Side-chain changes in a nanobody designed against a polymer-forming cytoskeletal protein

Target, a polymer-forming cytoskeletal protein from Planctomycetia (possibly a single domain of it): MVLTCPRCYQRVRVEDVVVDQELYTPRIETCGRVVIRRRGRVVADTVRAAMGVEVLGKMEARSVAAPNVYIGPGAAWTGDCSAHRIVVETGANIFGGRFRIEPAEQAGGG

Starting nanobody, numbered sequentially along the chain: DVQLQESGGGLVQAGGSLRLSCAASGSISSLYSIGWWRQAPGKEREFVARIEDGVTKTLADSVKGRFTISIDSAENTLALQMNRLKPEDTAVYYCFAIASSFYWGQGTQVTVSS

Predicted structure:
């Protein structure tokens, strides 16, 4: 679901994106968080979330960017990740991807 | 890295058929997933079909009953058989694969004329 953001007037989701089933989409871009629940699965080219990404199910993407990324117990991950902070819990399954921790910058990034 | 190369695109009349192929640089059996997306002019890329773990097939509702996806293990290629083509199937068709990362091919044009 894609809407025009009422704050910045970009065509992005204005709310948290909560995935509790399979979601095939080329792009997830939201002013909120992306949350993949235990039964959720995302298959995408790019994922950007201004408030963070939390994965309890499956993330399959080429590129994920958020200020904070949490990969919980039992989660599955494939994809490159760029974030200021990344937490990978014991029992997470990382099948691939490069994880890049970006330092906090004066200009900030999304 | 997995390199993907599509072939088989072209021009066909509505109601006709085309067969797309995607060659992979590594063994297709080592991929978690391999399949097809497509992008019509002025639209975002959309999912078409995939095979997971070499066996589990998923097709988008818009192509079920018309398209068939398969792996040719001997040729190490993925195939998309497209039957009863409609003008709305006109798009660039991209092969994709999921393994250690998410990989795209360069695309092959399919044009369906009325």

All structures and binding changes described here are computational predictions, not laboratory measurements.

(1) Changing E to I at position 52, in CDR2, decreases predicted affinity relative to the starting design, which is the initial baseline. E52 forms a salt bridge with target R41, although it also lies near the like-charged target E22. The candidate has no reliably modelled binding pose. Isoleucine removes both the attraction and the repulsion, so the result suggests that the salt bridge outweighs the unfavorable neighbor.

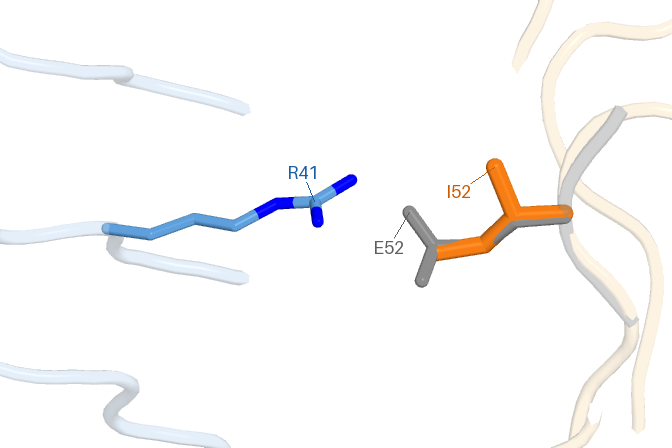
E to I at position 52, overlaid on the baseline pose near target R41, with the old side chain gray, the new one orange and target residues blue. Each close-up shows one of several predicted models, with close polar atoms joined by dashes; the text counts only contacts that most of the models share.

(2) F to Y at position 102, in CDR3, is strongly disfavored by the calculation. F102 rests against target V43, A44, A61 and R62, whereas the tyrosine candidate cannot be placed on the target with confidence. The added hydroxyl may crowd this largely nonpolar patch, or be buried without a hydrogen-bond partner.

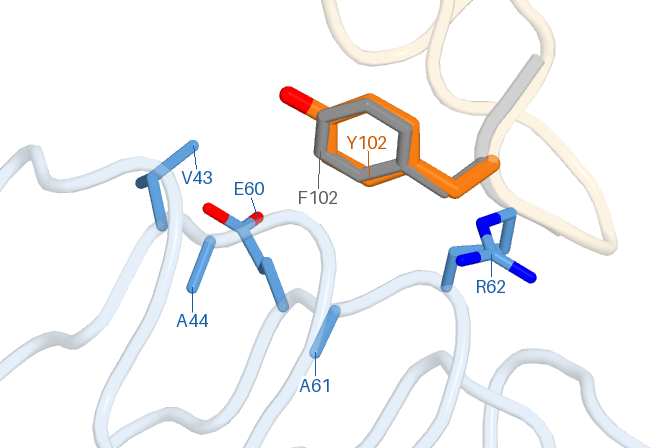
F to Y at position 102, overlaid on the baseline pose among target V43, A44, E60, A61 and R62.

(3) With S to N at position 100, in CDR3, predicted affinity increases. Both residues make the same backbone-to-backbone hydrogen bond with G97, in a target loop, and elsewhere the binder's framework residue E44 gains contact with target P26. The asparagine side chain adds no evident interaction, so the benefit may come from a small shift in how the nanobody sits. N100 is carried into the baseline.

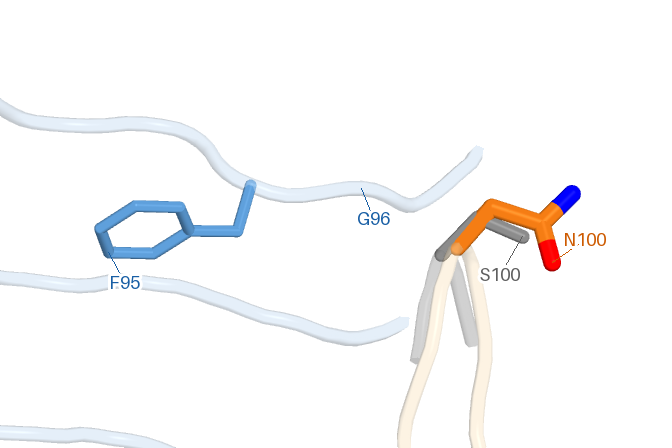
S to N at position 100, with target F95 and G96.

(4) A large increase in predicted affinity follows S to G at position 101, in CDR3. Serine and glycine alike only graze target T78, so the contacts do not explain the gain. Glycine permits backbone angles that other residues adopt poorly, which could ease the fit of its binder neighbors N100 and F102. The baseline now carries N100 and G101.

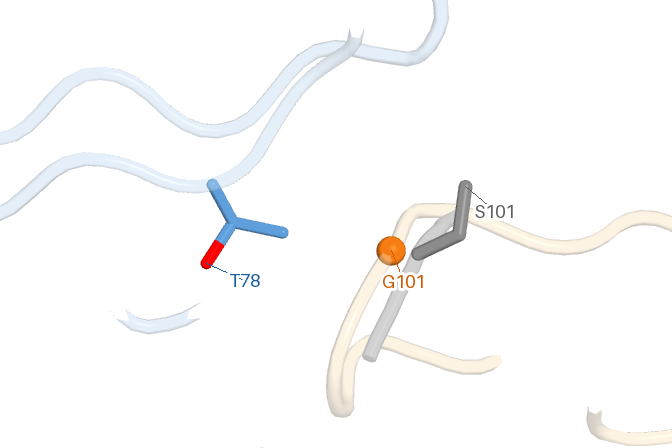
S to G at position 101, beside target T78.

(5) F to Y at position 102, this time alongside N100 and G101, is expected to hurt binding severely. In this baseline F102 lies against target A44, E60, A61 and R62, and tyrosine again leaves the pose uncertain. The intolerance of the hydroxyl thus persists after the adjacent loop residues have changed.

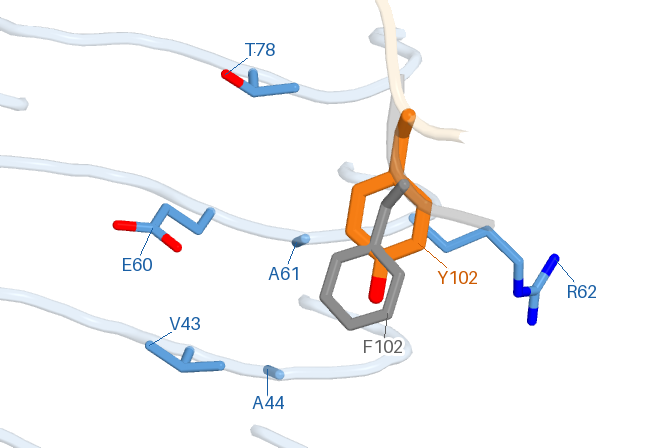
F to Y at position 102, with target V43, A44, E60, A61, R62 and T78.

(6) Changing R to H at position 50, in CDR2, sharply decreases predicted affinity. R50 lies against target Y24, hydrogen-bonds to it and forms a salt bridge with target E60, despite the nearby positive charge of target R41. No dependable pose emerges with histidine. Being shorter and mostly neutral, it probably cannot serve both Y24 and E60.

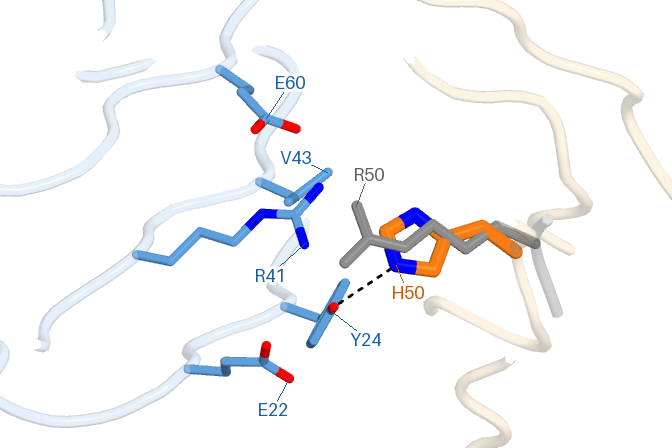
R to H at position 50, with target E22, Y24, R41, V43 and E60.

(7) The calculation strongly disfavors E to Y at position 52. The baseline glutamate pairs with target R41, close to target E22, while the tyrosine candidate has no well-defined placement. An aromatic ring can in principle stack against arginine, but like isoleucine it lacks the negative charge that this position appears to need.

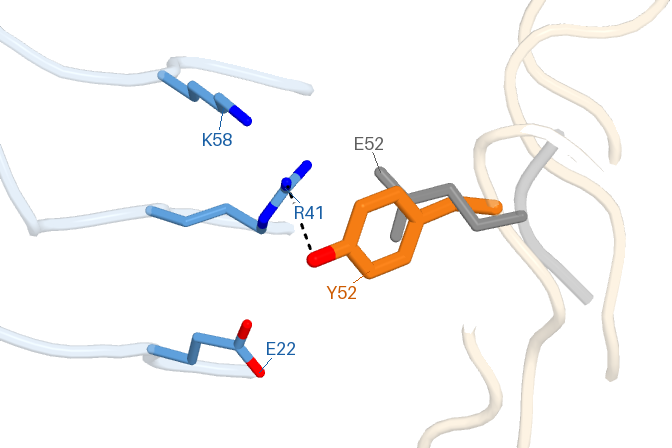
E to Y at position 52, with target E22, R41 and K58.

(8) For R to N at position 50, predicted affinity falls steeply. The model no longer settles on a complex, whereas arginine engages target Y24 and E60. Asparagine can form hydrogen bonds but is short and uncharged, which suggests that polarity alone is insufficient here.

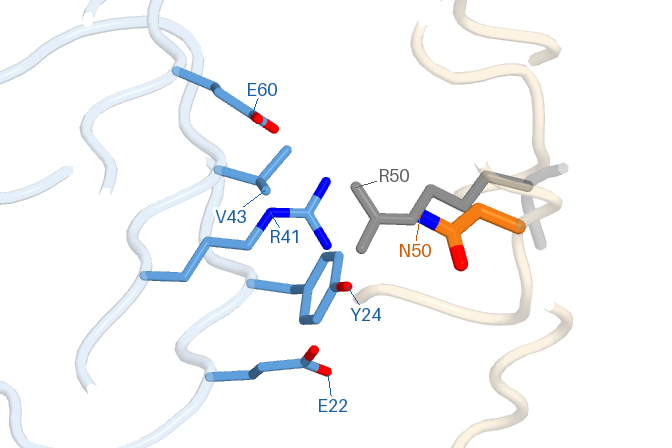
R to N at position 50, with target E22, Y24, R41, V43 and E60.

(9) F to I at position 102 is expected to hurt binding greatly. The phenyl ring spans target A44, E60, A61 and R62, and without it the binding mode is unresolved. Isoleucine remains hydrophobic, but its smaller, branched side chain probably cannot cover the same surface.

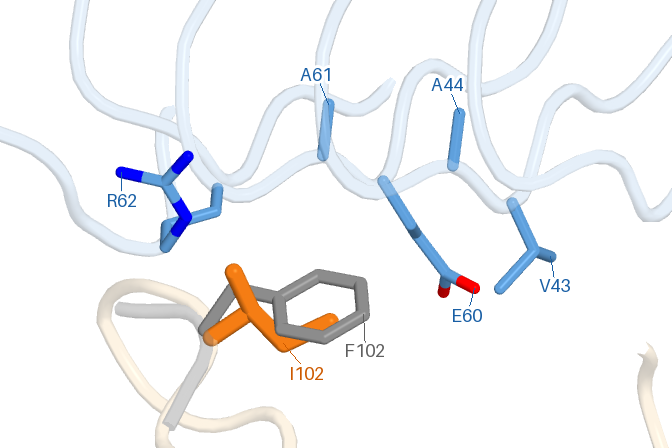
F to I at position 102, overlaid on the baseline pose among target V43, A44, E60, A61 and R62.

(10) A large decrease in predicted affinity accompanies R to P at position 50, and the candidate yields no trustworthy pose. Proline has no side-chain group to replace arginine's bonds to target Y24 and E60, and it may also distort the binder's backbone. Its shortness and lack of charge, shared with histidine and asparagine, are the simplest common explanation.

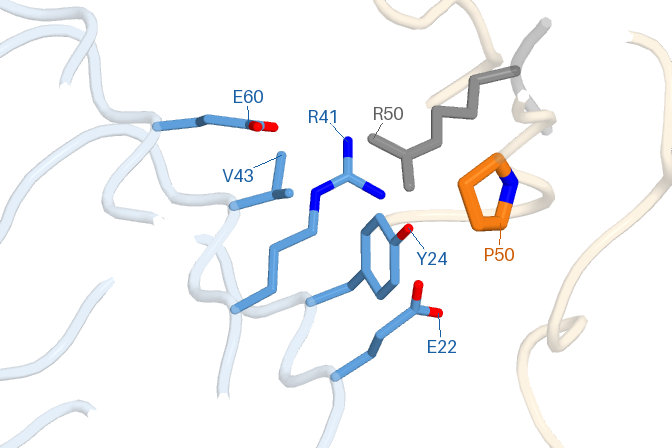
R to P at position 50, with target E22, Y24, R41, V43 and E60.

(11) A to H at position 99, in CDR3, leaves predicted affinity essentially unchanged. Either residue makes only glancing contact with target T78 and F95, although binder Y32 loses its packing against F95 in the candidate. Position 99 seems to have room for a larger side chain without profiting from this one. The baseline keeps alanine.

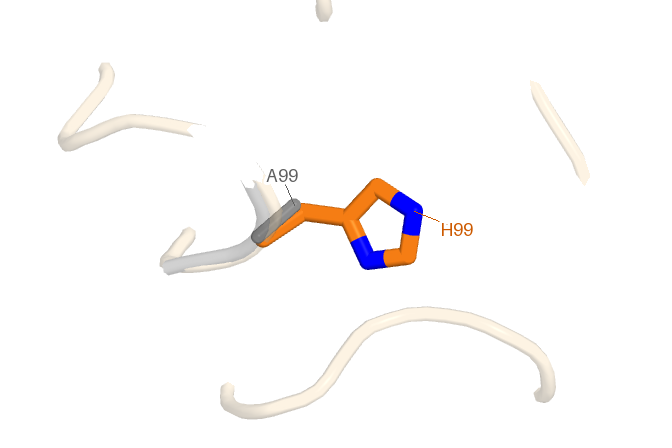
A to H at position 99, with no target residue near enough to be drawn.

(12) Changing F to V at position 102 is heavily disfavored by the calculation. The ring's packing on target A44, E60, A61 and R62 gives way to an uncertain pose. Valine is smaller still than isoleucine, reinforcing the inference that size and shape matter here as well as hydrophobicity.

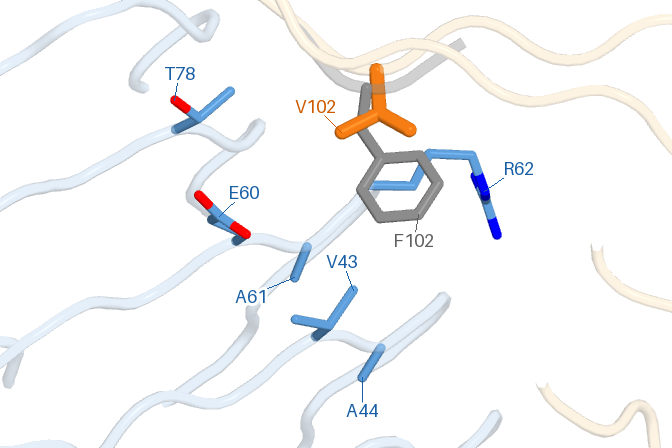
F to V at position 102, overlaid on the baseline pose among target V43, A44, E60, A61, R62 and T78.

(13) With T to V at position 58, in CDR2, predicted affinity decreases sharply. T58 merely brushes target Y24, yet the valine candidate cannot be reliably positioned, a loss that so slight a contact does not explain. Valine has nearly the same shape with a methyl in place of the hydroxyl, so that hydroxyl may support the local structure or solvation of the binder.

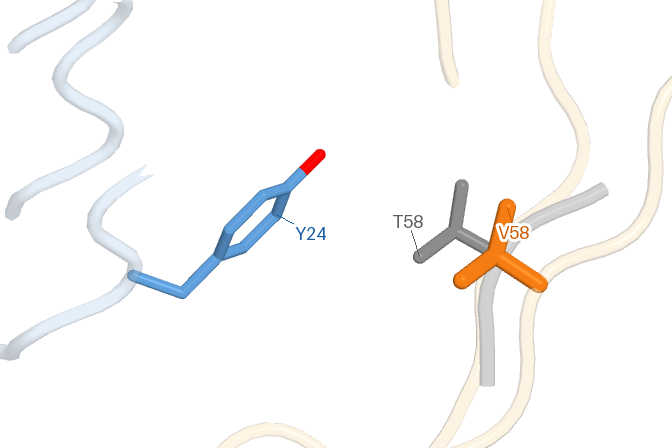
T to V at position 58, beside target Y24.

(14) Y to R at position 32, in CDR1, is expected to help binding. Y32 only packs against target F95; R32 preserves that contact and adds a salt bridge with target E60 and a hydrogen bond to target T78. Arginine plausibly suits this mixed surface because its long side chain can lie against an aromatic ring while the charged tip reaches polar partners. R32 joins N100 and G101 in the baseline.

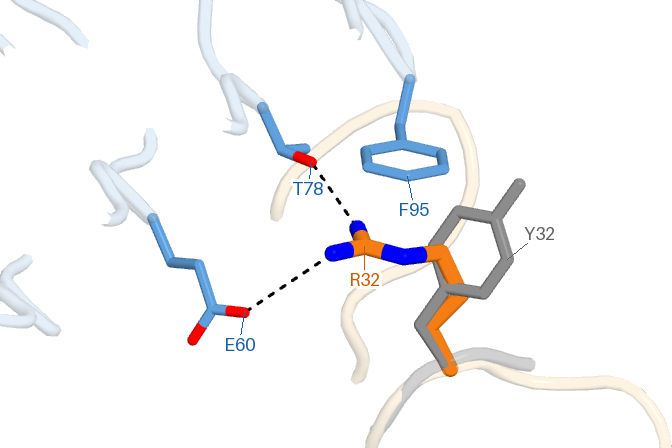
Y to R at position 32, with target E60, T78 and F95.

(15) F to K at position 102 causes a large drop in predicted affinity. F102 now contacts target V43, A44, E60, A61 and R62, while lysine gives no credible pose. Although it might pair with an acidic group such as target E60, lysine lacks a flat nonpolar face and would bring positive charge near target R62. Every replacement tried here is consistent with a close fit to an unsubstituted phenyl ring.

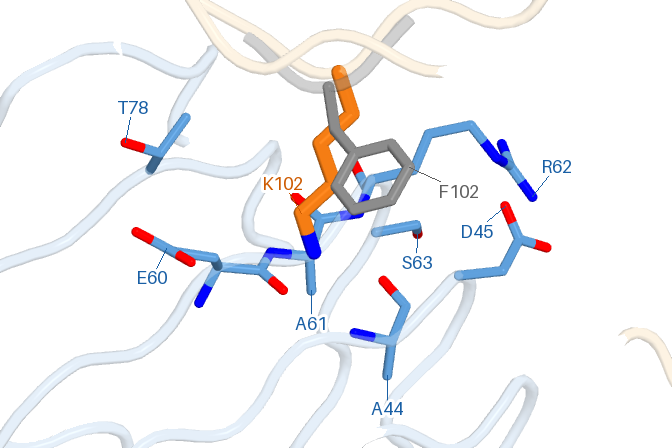
F to K at position 102, overlaid on the baseline pose among target A44, D45, E60, A61, R62, S63 and T78.

(16) The calculation strongly disfavors I to P at position 98, in CDR3. I98 sits against target E60 and T78, whereas the proline candidate's placement is in doubt. Proline offers less packing surface, removes a backbone hydrogen-bond donor and may reshape the start of the loop; this single change cannot separate those effects.

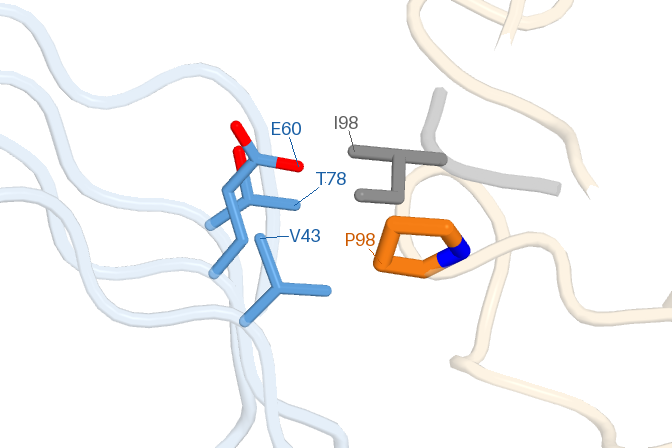
I to P at position 98, with target V43, E60 and T78.

The best design overall is candidate 14, which combines Y to R at position 32, S to N at position 100 and S to G at position 101. Its interface is modelled with confidence, and its predicted affinity is far higher than that of the starting design.

Final sequence: DVQLQESGGGLVQAGGSLRLSCAASGSISSLRSIGWWRQAPGKEREFVARIEDGVTKTLADSVKGRFTISIDSAENTLALQMNRLKPEDTAVYYCFAIANGFYWGQGTQVTVSS

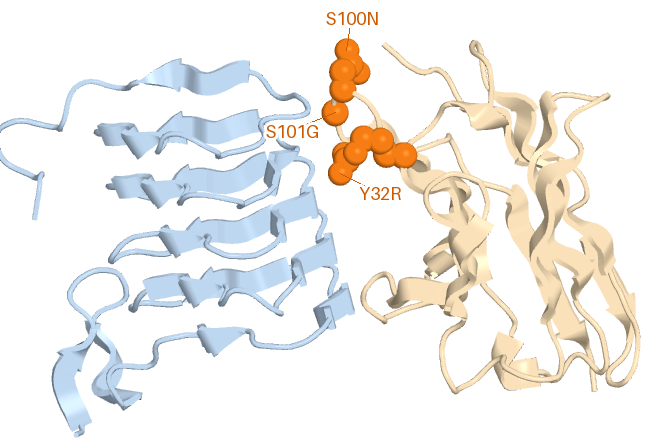
The whole final complex, with the target pale blue, the binder pale orange and side chains that differ from the start shown as orange spheres.

Against this target, the predictions favor a binder that pairs close nonpolar packing with complementary charges. They call for phenylalanine at binder position 102, covering target V43, A44, E60, A61 and R62. They favor arginines at positions 32 and 50, both paired with target E60, with R32 also engaging target T78 and F95, and R50 engaging target Y24. Glutamate is preferred at position 52, opposite target R41, even though target E60 is nearby in the final model. In CDR3, the favored arrangement has isoleucine at 98 against target E60 and T78, asparagine at 100 with its backbone bonded to target G97, and glycine at 101.

The framework supplies the rest of the modelled interface, although these residues are not varied here. Binder W37 covers target Y24, T25, P26 and V43, and binder F47 also meets Y24. Binder E44 contacts target P26 and pairs with target R27, while binder W104 lies against target D45 and hydrogen-bonds to it.

The predictions argue against adding a hydroxyl to the ring at binder position 102 or replacing it with an aliphatic or charged side chain. They also disfavor shorter, neutral residues at 50, uncharged bulky residues at 52, proline at 98 and removal of the threonine hydroxyl at 58.